Q: A phenylalanine stands out on one loop of this target, a DUF2141 domain-containing protein from Brevundimonas.

The target sequence is: MKLAIAAMVLGSASPAVASDLTLDIATPGRGGAIAVAVYSDAAAFRRGEGALMMRTVPCNGTGTTAVVLKGLPPGRYAVAAFHDTDGDGDLSLWPIGVPKEAYGFSNNARGRFGPPPFEAAAIDLPAGGIRRAIALR

The starting 69-residue minibinder is: MNREERRRMLEEMRRRVERMIENGEGDAEEGERFLRRARELLDRLVETDDPEERKKIKRQLDYLIAGLF

Computed backbone of the complex, before any changes:
């Protein structure tokens, strides 16, 4: 019974509580969908591959759409979001004189050749959740 | 996408990158890394007819160029 006291300690060592990351996504237009991708790894964020979580929600035309990302442990994350106006867009619409789809990153960070550095986009998600705004342009 | 469309897109991206470097907005190594990644994604796009794979590659291309425009 030498581990009975350790069992009482284990009762206090429950897995980290998942928390909610709420994103208020401002789009320049209406219709289509808003897609978000969450990254916990800087290399993955730079490449745009290996997102920890992805969500797509309809864009109902209020100018701002709330996206709730559930099930994330507290931690440090970067978010990329875009407004998918046609859902199945032909790549030939870009860059030949039509606007690219609107895009944005957490902290409204900006890159020059590609996405911003992870550190510029990083947000700290506390156990109680957090709410952040991202403007797509 | 066909090979001619890929060539036109890469050339347009290269022109944009060159203008940015001329304006002091990045350097040649950063620009070459960007163009190499763009070529990799466009090559994959030419090689696949799977609609879901094409959509994934298009998203990655849009992600790559999000700050360019």
């Amino acid at each position: 019974m030498k581990l009975a006291i350790a069992a009482m300690v284990l009762g206090s060592a429950s897995p980290a509580v998942a928390s909610d990351l709420t994103l208020d996504i401002a789009t320049p237009g209406r219709g289509g969908a808003i897609a978000v991708a969450v990254y916990s790894d800087a290399a993955a964020f730079r490449r745009g591959e290996g997102a920890l979580m992805m969500r797509t929600v309809p864009c109902n035309g209020t100018g701002t759409t709330a996206v709730v990302l559930k099930g994330l442990p507290p931690g440090r994350y970067a978010v990329a979001a875009f407004h998918d106006t046609d859902g199945d867009g032909d790549l030939s619409l870009w860059p030949i004189g039509v606007p690219k789809e609107a895009y944005g990153f957490s902290n409204n960070a900006r890159g020059r050749f590609g996405p911003p550095p992870f550190e510029a986009a990083a947000i700290d998600l506390p156990a109680g959740g957090i709410r952040r705004a991202i403007a797509l342009r | 996408m066909n090979r001619e469309e890929r060539r036109r897109m890469l050339e347009e991206m290269r022109r944009r990158v060159e203008r940015m470097i001329e304006n002091g907005e990045g350097d040649a190594e950063e620009g070459e890394r960007f163009l190499r990644r763009a070529r990799e994604l466009l090559d994959r796009l030419v090689e696949t007819d799977d609609p879901e794979e094409r959509k994934k590659i298009k998203r990655q291309l849009d992600y790559l160029i999000a700050g360019l425009f």

How does the binder meet that residue?

A: It surrounds it. The target's F113 lies against binder residues V17, M20, E30, F34 and L68, while the binder's third helix runs across target F82, Y103 and F105. All structures and binding effects here are computed, with nothing measured in an experiment.

Q: Does the binder mutation G67D help or hurt?

A: It is predicted to help. G67, in the loop after helix 3, only grazes the target. Aspartate forms a salt bridge with target R110 and a hydrogen bond to the G111 backbone, which probably anchor the loop. This variant becomes the parent sequence, the basis for further mutation and comparison.

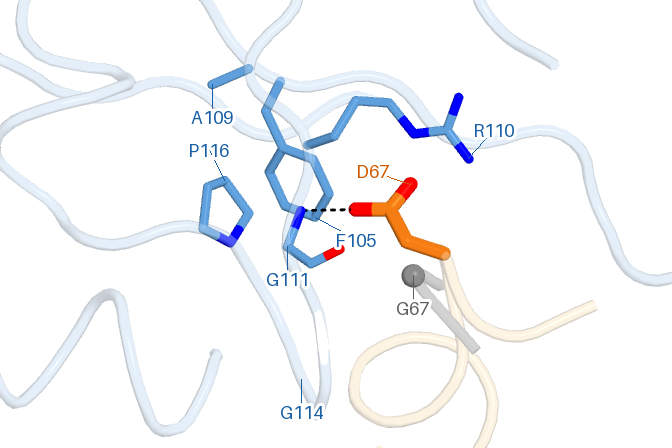
G67D near target R110 and G111, with the old side chain gray, the new one orange and target residues blue. Dashes in these pictures mark polar contacts in a single prediction; a bond that most other predictions lack is treated as absent in the text.

Q: Tell me if R8T+D67T compromises binding.

A: Yes, predicted binding is compromised, so the parent sequence stays. Position 8, in helix 1, has no lasting target contact either way. T67 hydrogen-bonds to the backbone of target G111 and G114 but gives up the R110 salt bridge. That lost charge is the likelier cause, though the two mutations aren't separated.

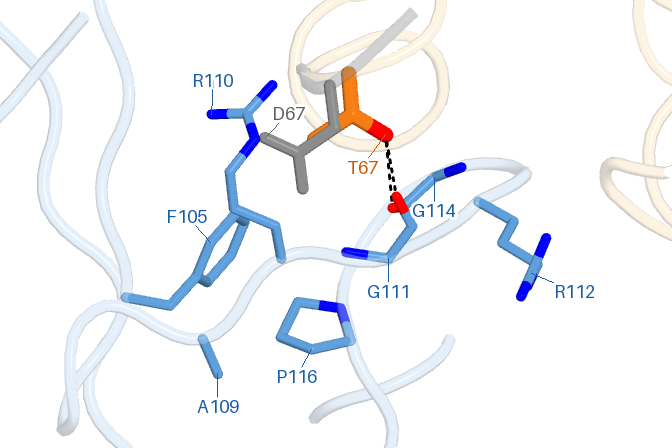
D67T beside target R110, G111 and G114.

Q: How is the thermodynamic favourability of binding affected by E25I+E30R?

A: It is expected to drop sharply, and the binder can't be placed reliably. In the parent sequence, loop residue E25 touches target R112, and E30 in helix 2 forms a salt bridge with it. Removing both acids and adding a positive charge plausibly turns attraction into repulsion.

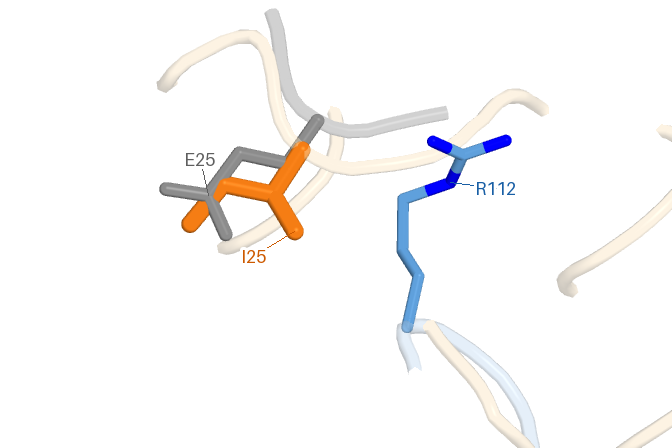
E25I near target R112, overlaid on the parent's pose.

Q: Does Y63H help or hurt?

A: It hurts badly in the prediction, leaving no dependable binding arrangement. Y63, in helix 3, nestles among target residues including A80, Y103, F105 and P115, and hydrogen-bonds to the F45 backbone. In this parent sequence, the smaller histidine may be unable to sustain those interactions.

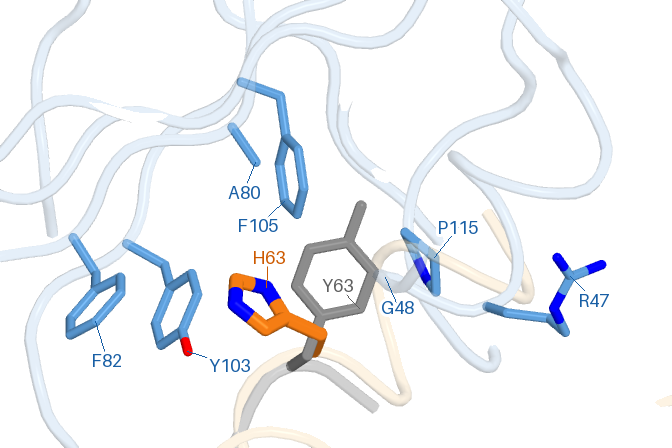
Y63H overlaid on the parent's pose, among target A80, Y103, F105 and P115.

Q: Tell me if E30L+Y63M+D67E compromises binding.

A: Yes, severely, by the prediction, and no convincing complex emerges. Leucine can't keep the salt bridge to target R112, methionine lacks tyrosine's ring and hydroxyl, and glutamate lengthens the acid paired with target R110. Any of these could contribute.

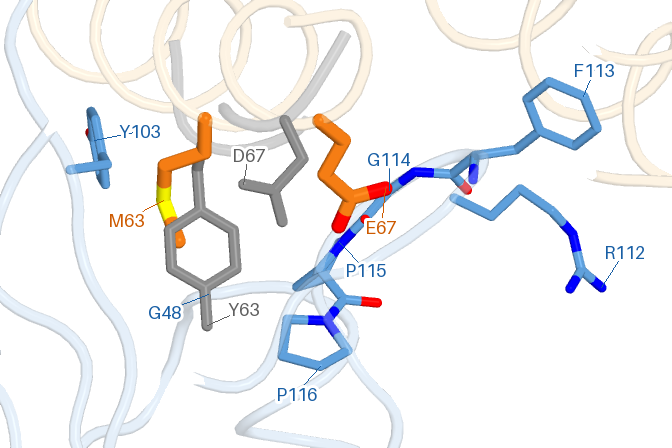
Y63M+D67E overlaid on the parent's pose, near target Y103, G114 and P115.

Q: How does L64H affect the favourability of binding?

A: Computed favourability is about the same, so the mutation isn't kept. Leucine at this helix 3 position just brushes target G114, and histidine brushes G114 and P115. Elsewhere, binder K55 gains salt bridges with target D84 and D86, while binder Q60 loses its hydrogen bond to target E49.

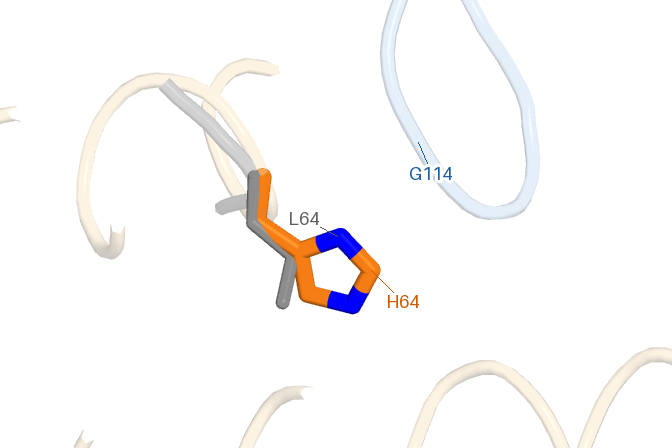
L64H next to target G114.

Q: Does E12V+D27P+L64H help or hurt?

A: It helps predicted binding, and this variant becomes the parent sequence. In helix 1, E12 has no stable partner, whereas valine makes a hydrophobic contact with target I96. P27 hardly meets the target but may stiffen its own loop, where binder E25 gains a backbone hydrogen bond to target R112. L64H alone changes little, which points toward the other two without singling out either.

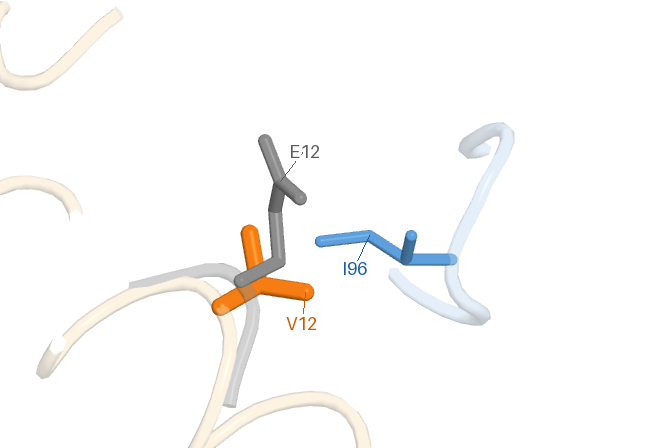
E12V beside target I96.

Q: Tell me if V17R compromises binding.

A: Yes, modelled binding is much weaker. V17, in helix 1, rests against target F113, and arginine keeps only a glancing contact. The salt bridge from binder E30 to target R112 also disappears. A long, charged side chain seems ill suited to the hydrophobic cradle around that ring.

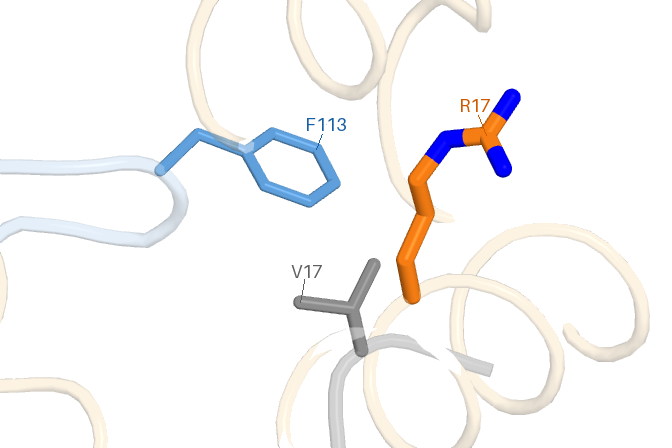
V17R beside target F113.

Q: What happens to the thermodynamic favourability with R59Y?

A: It is essentially unaffected in the prediction, so R59 stays. Both side chains lean on target F82 from helix 3, suggesting that either arginine's long stem or an aromatic ring can supply that contact.

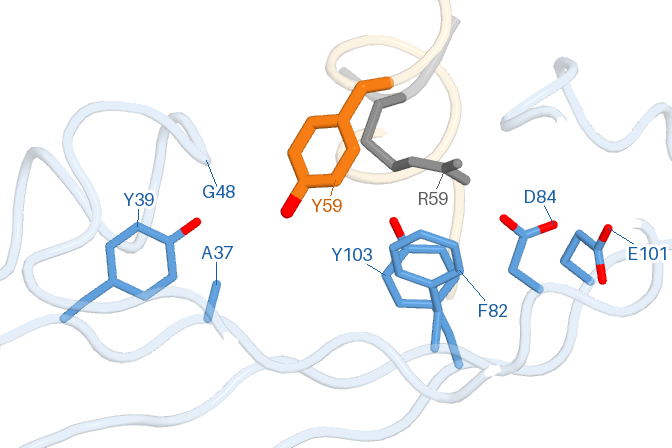
R59Y near target F82, D84 and Y103.

Q: Does L68Y help or hurt?

A: It is predicted to hurt greatly, with the binder's position left uncertain. L68, in the terminal loop, only skims target R112 in the parent sequence, so its contacts don't explain the loss. The bulkier ring might simply lack room.

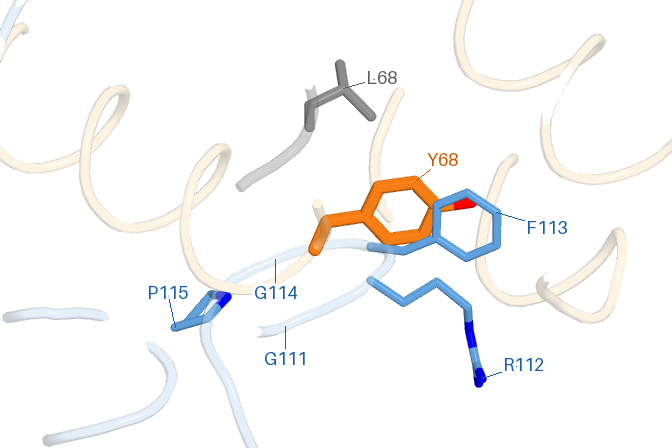
L68Y overlaid on the parent's pose, by target R112, F113 and G114.

Q: Tell me if E30W+H64M compromises binding.

A: Yes, expected binding falls steeply, and no trustworthy placement is found. Tryptophan removes the acid paired with target R112 and adds bulk where E30 meets target F113. Position 64 tolerates both leucine and histidine, so E30W is the stronger suspect, although it isn't isolated.

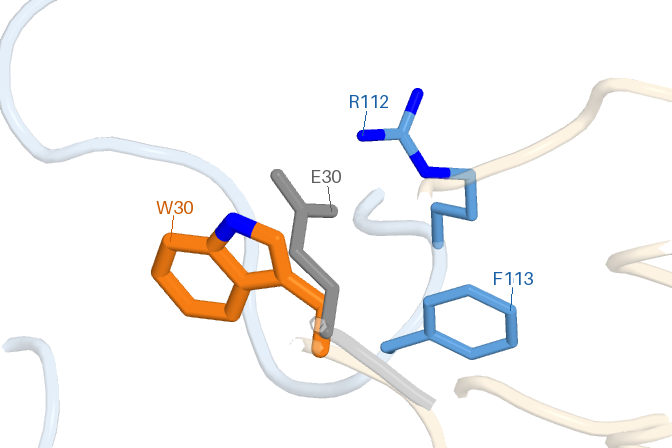
E30W overlaid on the parent's pose, beside target R112 and F113.

Q: How is the favourability of binding affected by Y63E?

A: It goes far down in the prediction, which settles on no clear complex. Glutamate removes the ring lying against target F45, Y103, F105 and P115. Burying a charge in that largely nonpolar pocket is probably costly too.

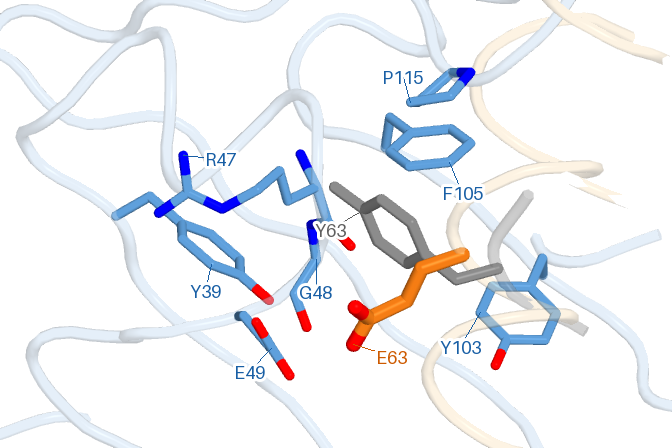
Y63E overlaid on the parent's pose, among target Y39, Y103, F105 and P115.

Q: Does D62A+Y63H help or hurt?

A: It helps predicted binding greatly, and this variant becomes the parent sequence. In helix 3, A62 keeps the contact with target Y103 while removing a negative charge near target E101. H63 retains the hydrogen bond to the target's F45 backbone, adds one to Y103 and reaches Y39.

Y63H alone does badly in an earlier parent sequence, so context matters. Relieving the repulsion at 62 may let histidine settle in, but E12V+D27P+L64H is also present now, and D62A is never seen alone.

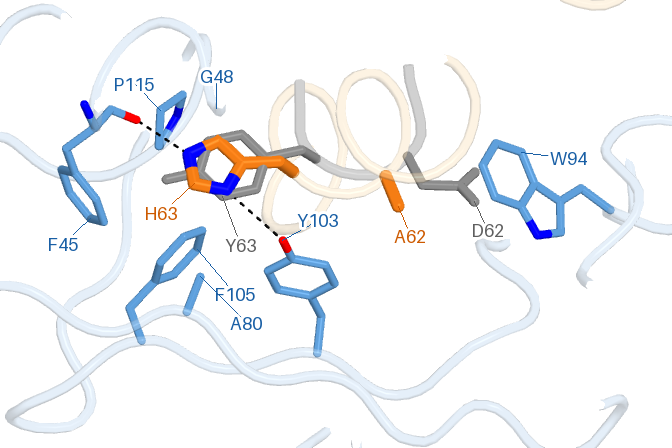
D62A+Y63H among target F45, Y103, F105 and P115.

Q: Tell me if H63N compromises binding.

A: Yes, computed binding is heavily compromised. Asparagine loses the hydrogen bonds to target F45 and Y103 and sits only loosely against the pocket walls. Polar groups without a ring appear to be insufficient here.

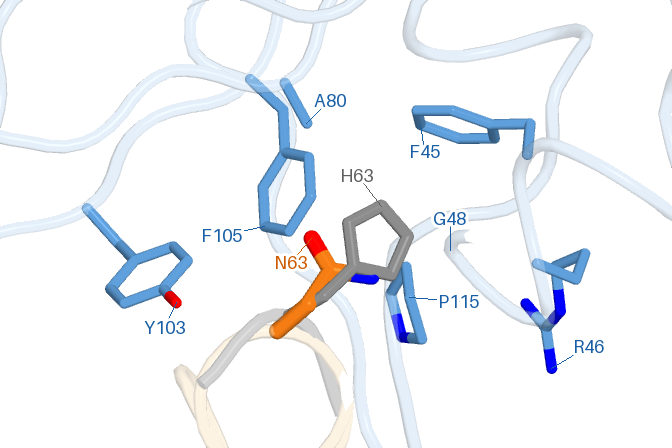
H63N with target F45, Y103, F105 and P115.

Q: What does E5D+E25D+F34N do to the thermodynamic favourability?

A: It is predicted to lower it substantially. D5, in helix 1, gains only a faint contact with target L93. D25 loses the backbone hydrogen bond to target R112. In helix 2, N34 still meets target F113 but no longer G114, and puts a polar amide where a hydrophobic ring was. A looser hold on that target loop is plausible, though the blame can't be divided.

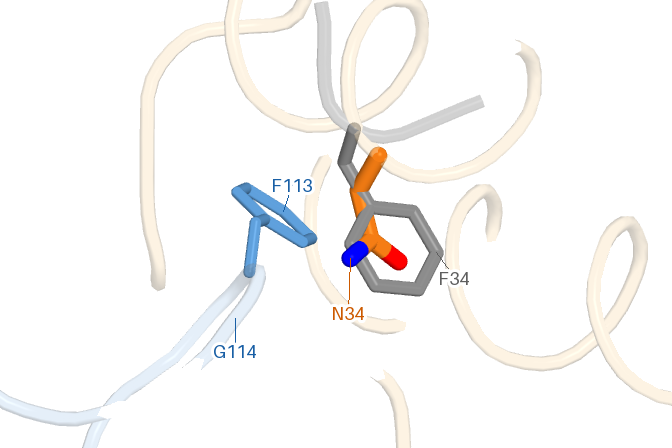
F34N beside target F113 and G114.

Q: Does H63F help or hurt?

A: It hurts modelled binding a great deal. Phenylalanine still occupies the pocket, touching target Y39, F45, F105 and P115, but its ring can't hydrogen-bond to F45 or Y103. Together with H63N, this suggests the pocket needs both shape and polar bonding.

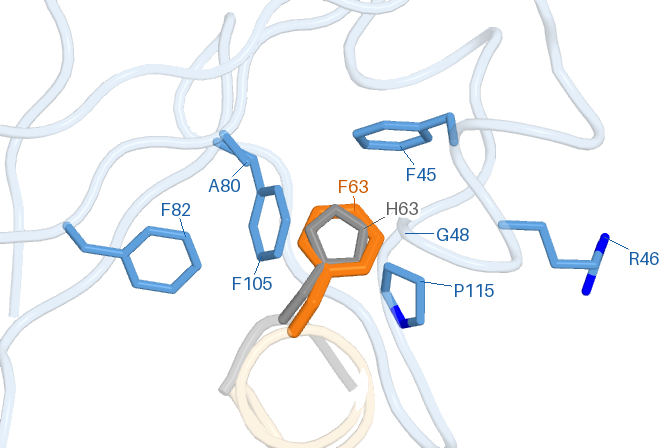
H63F among target F45, A80, F105 and P115.

Q: Tell me if Q60R+H63V+A66F compromises binding.

A: Yes, predicted binding is far weaker. All three lie in helix 3. R60 still touches target E49, while V63 keeps only target F105 and P115 and loses histidine's hydrogen bonds. F66 trades target F105 for F82 and gains a backbone hydrogen bond to Y103. Binder D67 also switches its salt bridge from target R110 to R137. Losing H63 may matter most, but it isn't isolated here.

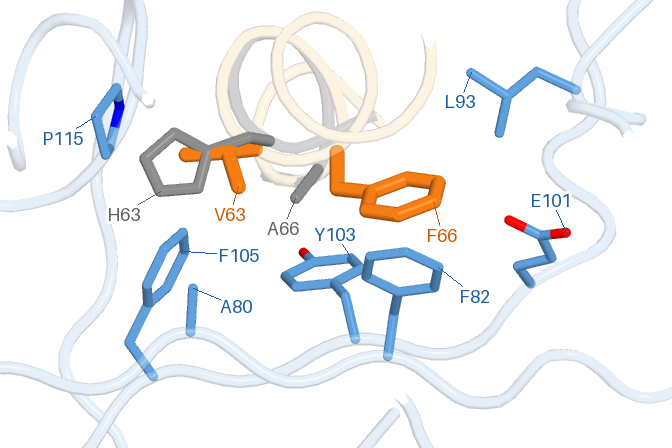
H63V+A66F near target F82, Y103, F105 and P115.

Q: Which design comes out best overall?

A: The one carrying E12V+D27P+D62A+Y63H+L64H+G67D. It is predicted to bind far better than the starting design, and its interface is modelled with confidence.

Its sequence is: MNREERRRMLEVMRRRVERMIENGEGPAEEGERFLRRARELLDRLVETDDPEERKKIKRQLAHHIADLF

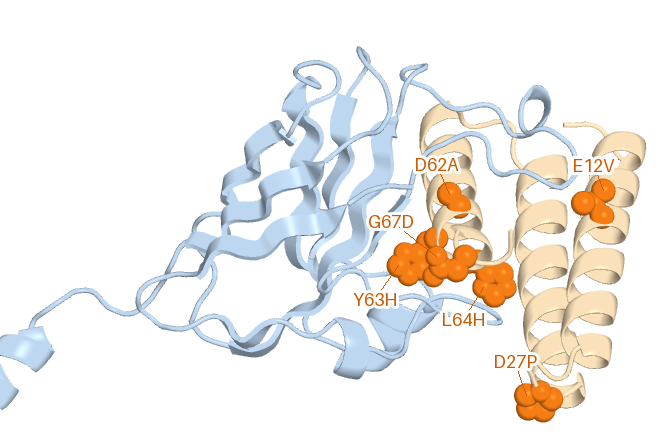
The final complex, with the target pale blue, the binder pale orange and side chains that differ from the start as orange spheres.

Q: What does this target want from a binder?

A: The predictions favour a hydrogen-bonding ring at binder position 63, in the pocket lined by target F45, Y103, F105 and P115. The best combination has histidine there and a small, neutral alanine at 62, near target E101.

They also favour acids facing the target's loop arginines, with binder D67 paired to R110 and binder E30 to R112, where binder E25 adds a backbone hydrogen bond. Hydrophobic binder residues V17, M20 and F34 enclose target F113, and V12 may add support against target I96. Binder positions 59 and 64 look more forgiving.

The changes to avoid, on these predictions, are charged or polar replacements at binder 17 or 34, loss of the acids at 30 and 67, tyrosine at 68, and a side chain at 63 that lacks either the ring or the ability to hydrogen-bond.